# Substitutions in a minibinder against a Cryobacterium monooxygenase

The target is antibiotic biosynthesis monooxygenase from Cryobacterium.

Target sequence: MLEYTTFFWSVKVCQIDYAQPISRDLNLFGALVPITAFLDIHVKPESLAEAPDVIHDTLLATRAFDGCLGVDVLVDTEDPTHFVLVEKWISLDHDTAYRTYRAGPGKSSLGTILSGTPVLTKFEIATDI

Starting binder: QHRSLEELEEIRSLMEERIANLRRVLADLERELKKNPNSSVSEAQIDYVRAILEKAEAMYEALTREMERLAQQQ

Co-folded model of the target and the binder:
Amino acid sequence: MLEYTTFFWSVKVCQIDYAQPISRDLNLFGALVPITAFLDIHVKPESLAEAPDVIHDTLLATRAFDGCLGVDVLVDTEDPTHFVLVEKWISLDHDTAYRTYRAGPGKSSLGTILSGTPVLTKFEIATDI
Amino acid sequence: QHRSLEELEEIRSLMEERIANLRRVLADLERELKKNPNSSVSEAQIDYVRAILEKAEAMYEALTREMERLAQQQ
């Protein structure tokens, strides 16, 4: 049994520069455009019992990932196999880095419980409407 | 070249959302370790998330101080 526990992040101690000026950190934020991503998934009926745990374990890394503002898990009121993960990211760059992580070293077991290919769509908030 | 109060408030609002998210992650990890001490969750992972959260909170406080400084300059 390959264990999900060994999939957690490698511990990396961030080098913290004391007295770092606030203006430098603010410049890194720039003109950020937050992204809302919807990951539309369907769980195999035979995997429904384990789905909450698999999704939760997957989202531990997602929610801690650099630039993640949070993830809501929605369940379709008419189809218990249908979930939508609503992910908020500080910027498109942060979302892209996360997708790259998941396509490579961060591949999760979420795909093993899905009945089809997930559909990912990305949005900005329309502030002028 | 400096940011306006409006721009600082936008950045601070994003940090508030990130802090709320990180607090939820930390609480979940602590709950899992307490429920099963032999779980996949380790104290090192909790310490890592706690360090990230502390940095985010420090940034929020720094943004607040800068906004107060700008507001007093009028």

All structures and effects on binding described here are computed predictions, not laboratory measurements.

Mutant 1. Introduce M15Y and the prediction is better binding than with the starting design, our first reference. In the binder's first helix, M15 rests against target F29, whereas the tyrosine lies against target I90. Binder L14 also reaches that isoleucine, while binder I11 leaves target F29. An aromatic ring plausibly makes a good cover for the nonpolar isoleucine. This mutant becomes the reference.

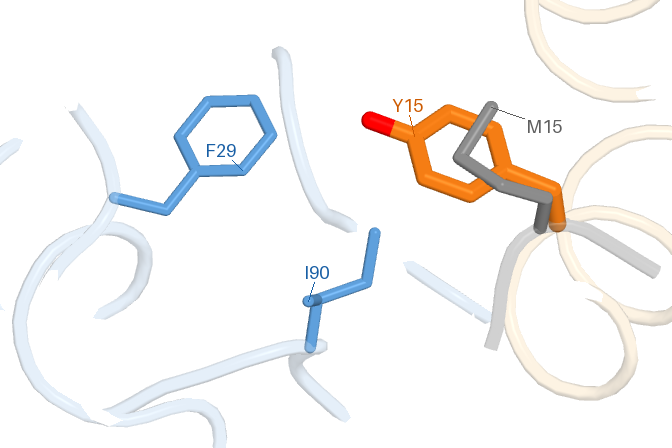
M15Y beside target F29 and I90, with the old side chain gray, the new one orange and target residues blue. Only one of the repeated predictions is pictured each time, with dashes for its possible hydrogen bonds; the text follows the consensus of the predictions, so the two can differ.

Mutant 2. L14A is predicted to be strongly unfavorable. The leucine fits against target P34, L69 and I90, and with alanine no reliable complex emerges. A methyl group is probably too short to span this hydrophobic patch. L14 stays.

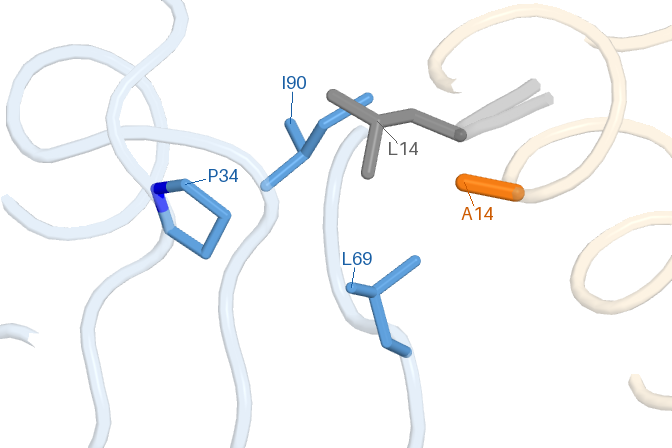
L14A with target P34, L69 and I90.

Mutant 3. The complex bearing L14S/R18D/E54P is likely far looser than the reference, and its arrangement is uncertain. Serine removes the leucine's packing, aspartate replaces an arginine that hydrogen-bonds to the backbone of target F65 and C68, and proline may disrupt the second helix where E54 has no stable target contact. Any of these could be responsible, and none is kept.

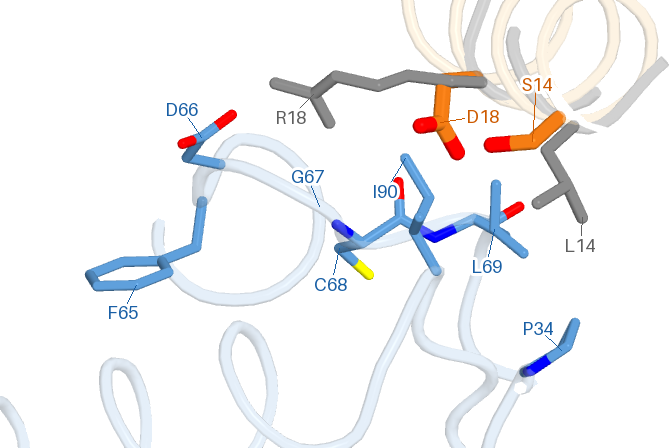
L14S and R18D laid onto the reference pose, near target P34, F65 to L69 and I90.

Mutant 4. By the model's reckoning, L22I is a much weaker binder than the reference, with no dependable placement. L22 only grazes target R63 and A64, so its contacts do not explain the loss. Isoleucine branches closer to the backbone and might disturb the binder's own helical packing. Leucine is retained.

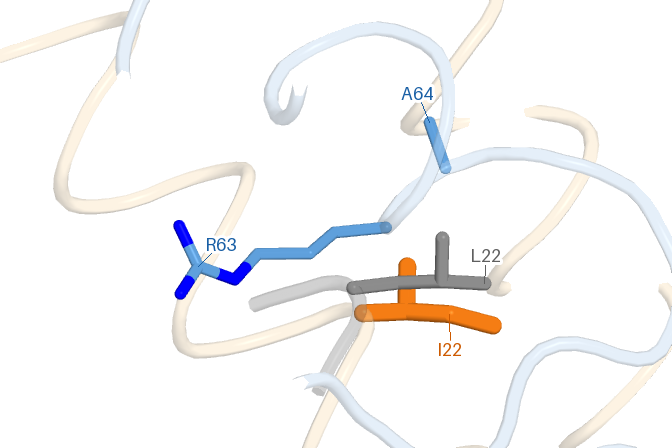
L22I with target R63 and A64.

Mutant 5. V25T is expected to bind far more weakly than the reference. The valine, in the first helix, leans on target R63. Threonine has nearly the same shape with a hydroxyl in place of a methyl, yet the model cannot settle on a complex. The contacts offer no clear reason, and the reference stands.

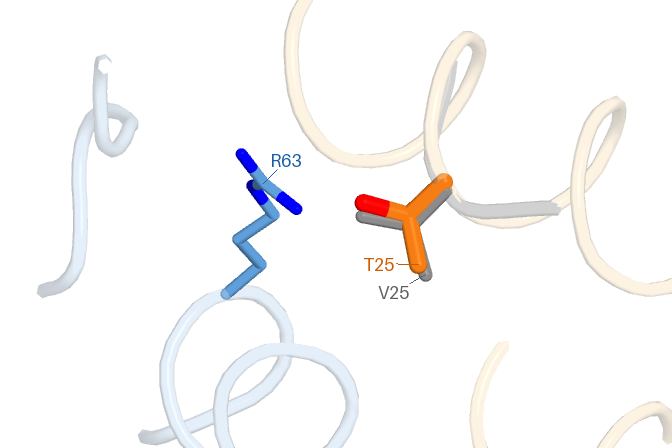
V25T laid onto the reference pose beside target R63.

Mutant 6. Introduce N21M/A58G and predicted binding falls sharply, leaving no trustworthy structure. Binder N21 hydrogen-bonds to the backbone of target R63 and C68 and sits against target L69 and G70. Methionine cannot reproduce those bonds. A58 has no lasting target contact, but glycine could destabilize its helix, so the blame cannot be assigned. Both are dropped.

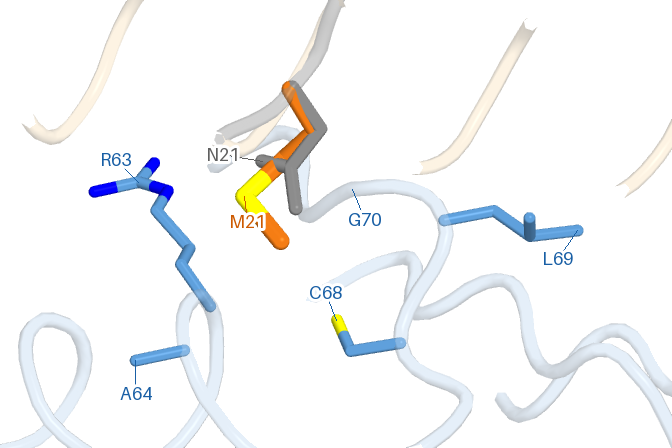
N21M laid onto the reference pose, with target R63, A64, C68, L69 and G70.

Mutant 7. R18N is computed to be favorable. The arginine hydrogen-bonds to the backbone of target F65 and C68 and touches target D66. Asparagine keeps the C68 bond and settles against target I90. A compact amide may suit this spot better than a long, flexible chain, even though binder R3 and I52 each give up an interaction. This is the new reference.

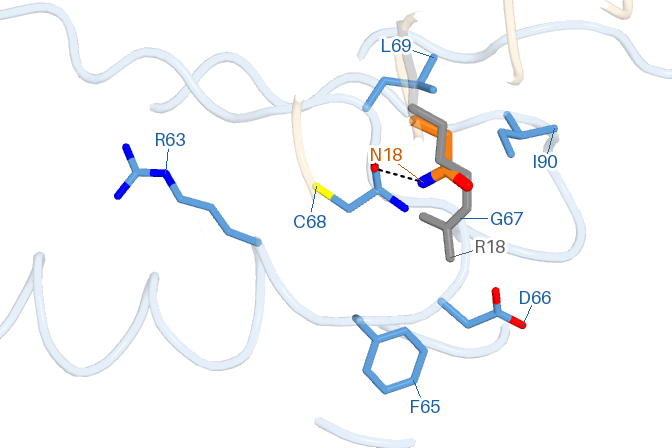
R18N with target R63, F65 to L69 and I90.

Mutant 8. The complex with Y15W/V49M/I52M is likely much looser than the reference and cannot be placed reliably. In the reference, Y15 covers target I90, while on the second helix V49 brushes target A64 and I52 meets target D66. The larger or longer replacements may crowd the interface, but their effects cannot be separated. All are discarded.

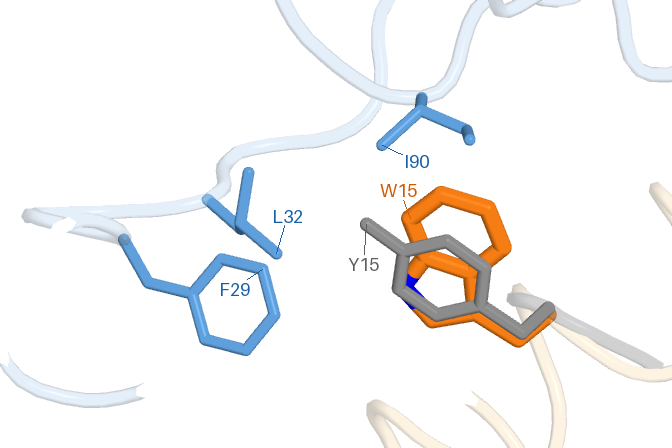
Y15W laid onto the reference pose, near target F29, L32 and I90.

Mutant 9. By the model's reckoning, V25T/A58R is a stronger binder than the reference. Threonine preserves the valine's packing against target R63 and A64. Arginine extends from the second helix to hydrogen-bond with the backbone of target Y18, where alanine had no steady partner. It is tempting to credit the arginine, since V25T alone fared badly in mutant 5, but that reference also lacked R18N. Both substitutions carry forward.

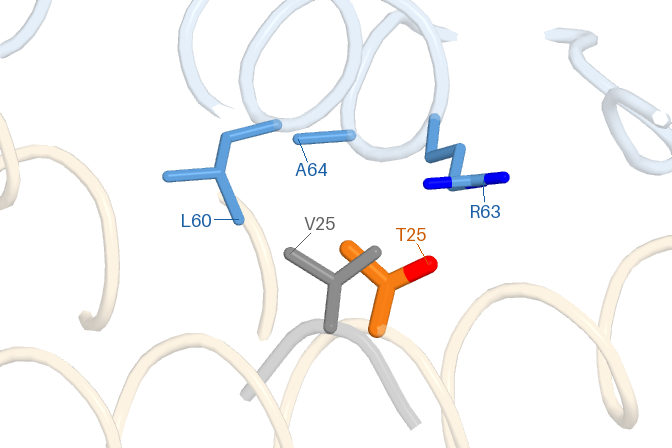
V25T with target L60, R63 and A64.

Mutant 10. D28E is expected to bind more strongly than the reference. The aspartate hardly reaches target L60, whereas glutamate lies against it and hydrogen-bonds to target H56. The extra methylene seems to supply the needed reach without changing the charge. Binder M59 and V63's predecessor, L63, also gain packing with target F29. E28 joins the reference.

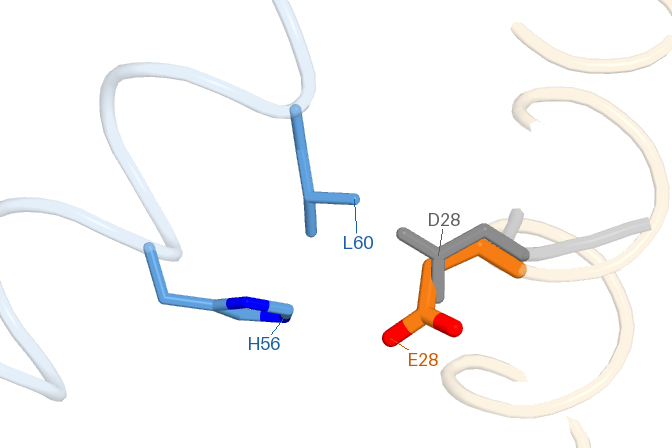
D28E with target H56 and L60.

Mutant 11. Introduce E17M and predicted binding stays about the same. Both side chains rest on target L69 from the first helix, which suggests that the glutamate's carbon chain already does what methionine can offer. E17 remains.

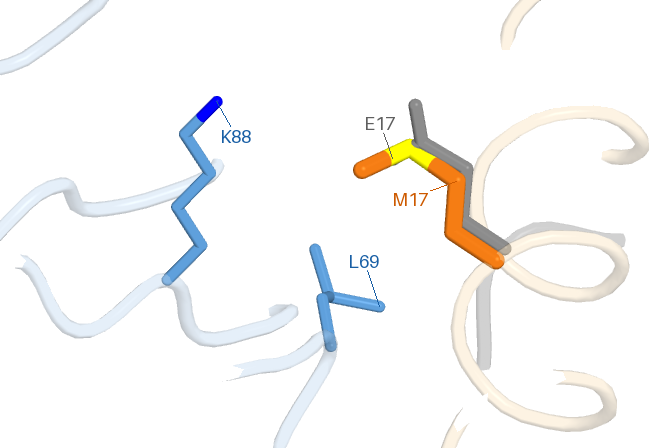
E17M with target L69 and K88.

Mutant 12. R3D is predicted to be unfavorable. From the binder's N-terminal loop, arginine lies against target F29 and hydrogen-bonds to its backbone. Aspartate holds no lasting contact, probably because it is short and offers little nonpolar surface. The reference is unchanged.

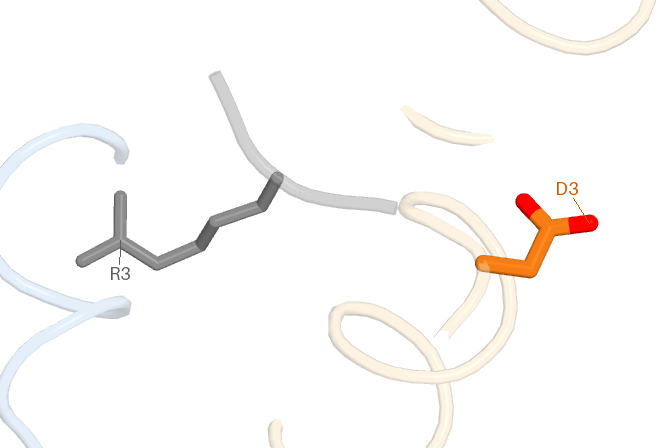
R3D with the earlier binder laid onto the new pose and no target residue near enough to draw.

Mutant 13. The complex bearing L29V/E32K/L63V is likely tighter than the reference. Binder E32 only skims target H56 and L60, while lysine packs against both and forms a salt bridge with target D57. Binder V29 remains marginal to the interface, and V63 keeps target F29 but loses target L26. Charge pairing is an appealing explanation, although no mutant isolates it. All three substitutions are adopted.

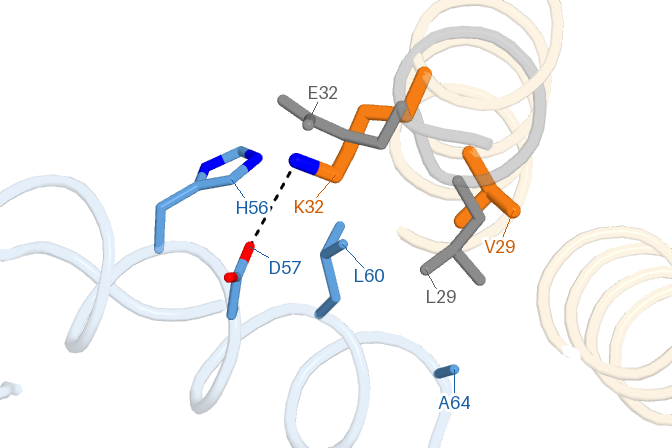
E32K and L29V with target H56, D57, L60 and A64.

Mutant 14. By the model's reckoning, R65E is about as good a binder as the reference. Neither residue engages the target steadily from this part of the second helix, which probably explains why reversing the charge matters so little. R65 stays.

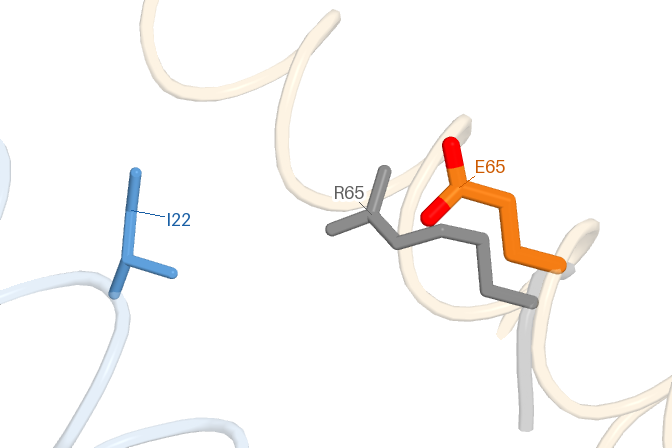
R65E with target I22.

Mutant 15. R3L is expected to bind about as strongly as the reference. Leucine rests on target F29, as arginine does. Taken with R3D, this suggests that position 3 needs some nonpolar bulk more than a positive charge. The substitution is not kept.

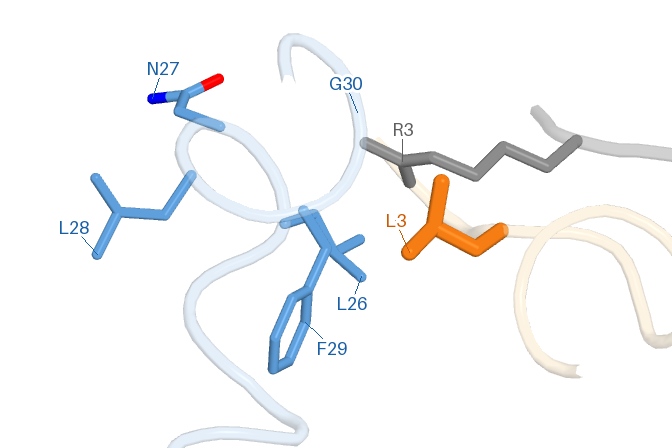
R3L with target L26 to G30.

Mutant 16. Introduce I52N and there is no clear shift in predicted binding. Asparagine maintains the contact with target D66 and adds a hydrogen bond to the backbone of target A64, while binder K32 slips off target H56. A new hydrogen bond need not be a net gain, since polar groups must shed water to form it. I52 is retained.

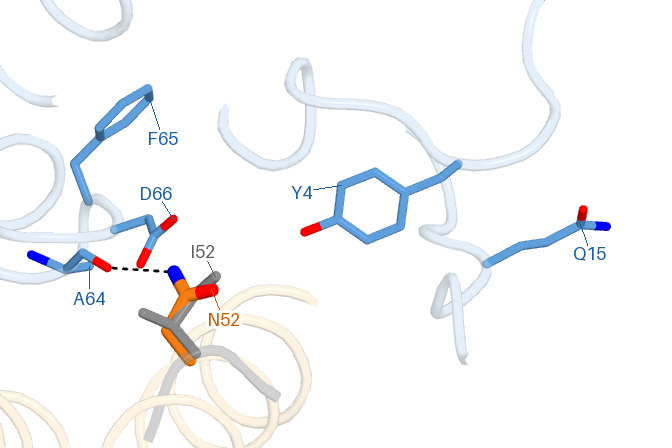
I52N with target Y4, Q15 and A64 to D66.

Mutant 17. N18F is predicted to be unfavorable. The ring touches target D66, G67 and I90 but cannot make the asparagine's hydrogen bond to the backbone of target C68. Binder K55 also loses its salt bridge with target D66. The added packing apparently fails to repay these polar losses, and N18 stays.

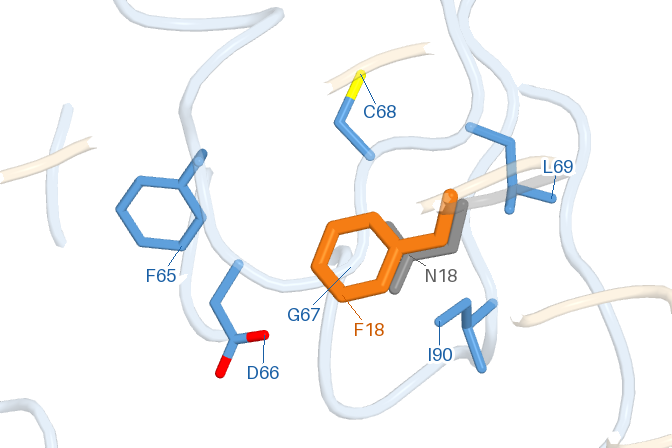
N18F with target F65 to L69 and I90.

The best design overall is mutant 13, which carries M15Y/R18N/V25T/D28E/L29V/E32K/A58R/L63V. It is predicted to bind far better than the starting design, with a confidently modelled interface.

Final binder: QHRSLEELEEIRSLYEENIANLRRTLAEVERKLKKNPNSSVSEAQIDYVRAILEKAERMYEAVTREMERLAQQQ

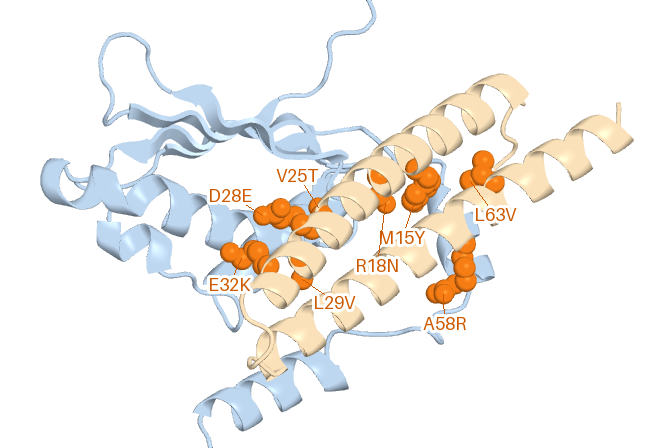
The final complex, with the target pale blue, the binder pale orange and side chains that differ from the start as orange spheres.

The predictions favor a binder whose first helix combines hydrophobic packing with hydrogen bonds to the target's backbone. Leucine at 14 covers target L32 and P34, and tyrosine at 15 covers target I90. Asparagine suits 18, where it bonds to target C68, and asparagine at 21 bonds to target R63 and C68. Further along, the favored side chains are leucine at 22, glutamate at 28 to reach target H56 and L60, and lysine at 32 opposite target D57.

On the binder's second helix, K55 pairs with target D66, R58 lies against target I22, and nonpolar residues at 59, 62 and 63 cover target L26 and F29. Position 3 accepts arginine or leucine against that same phenylalanine, and positions 17, 52 and 65 tolerate the replacements tried.

The predictions argue against shrinking L14, or placing isoleucine at 22, phenylalanine at 18 or aspartate at 3. Replacing N21, enlarging Y15 and putting proline or glycine in the second helix also look risky, though these were tried only in combinations. Threonine at 25 is favored only in the company of N18 and R58.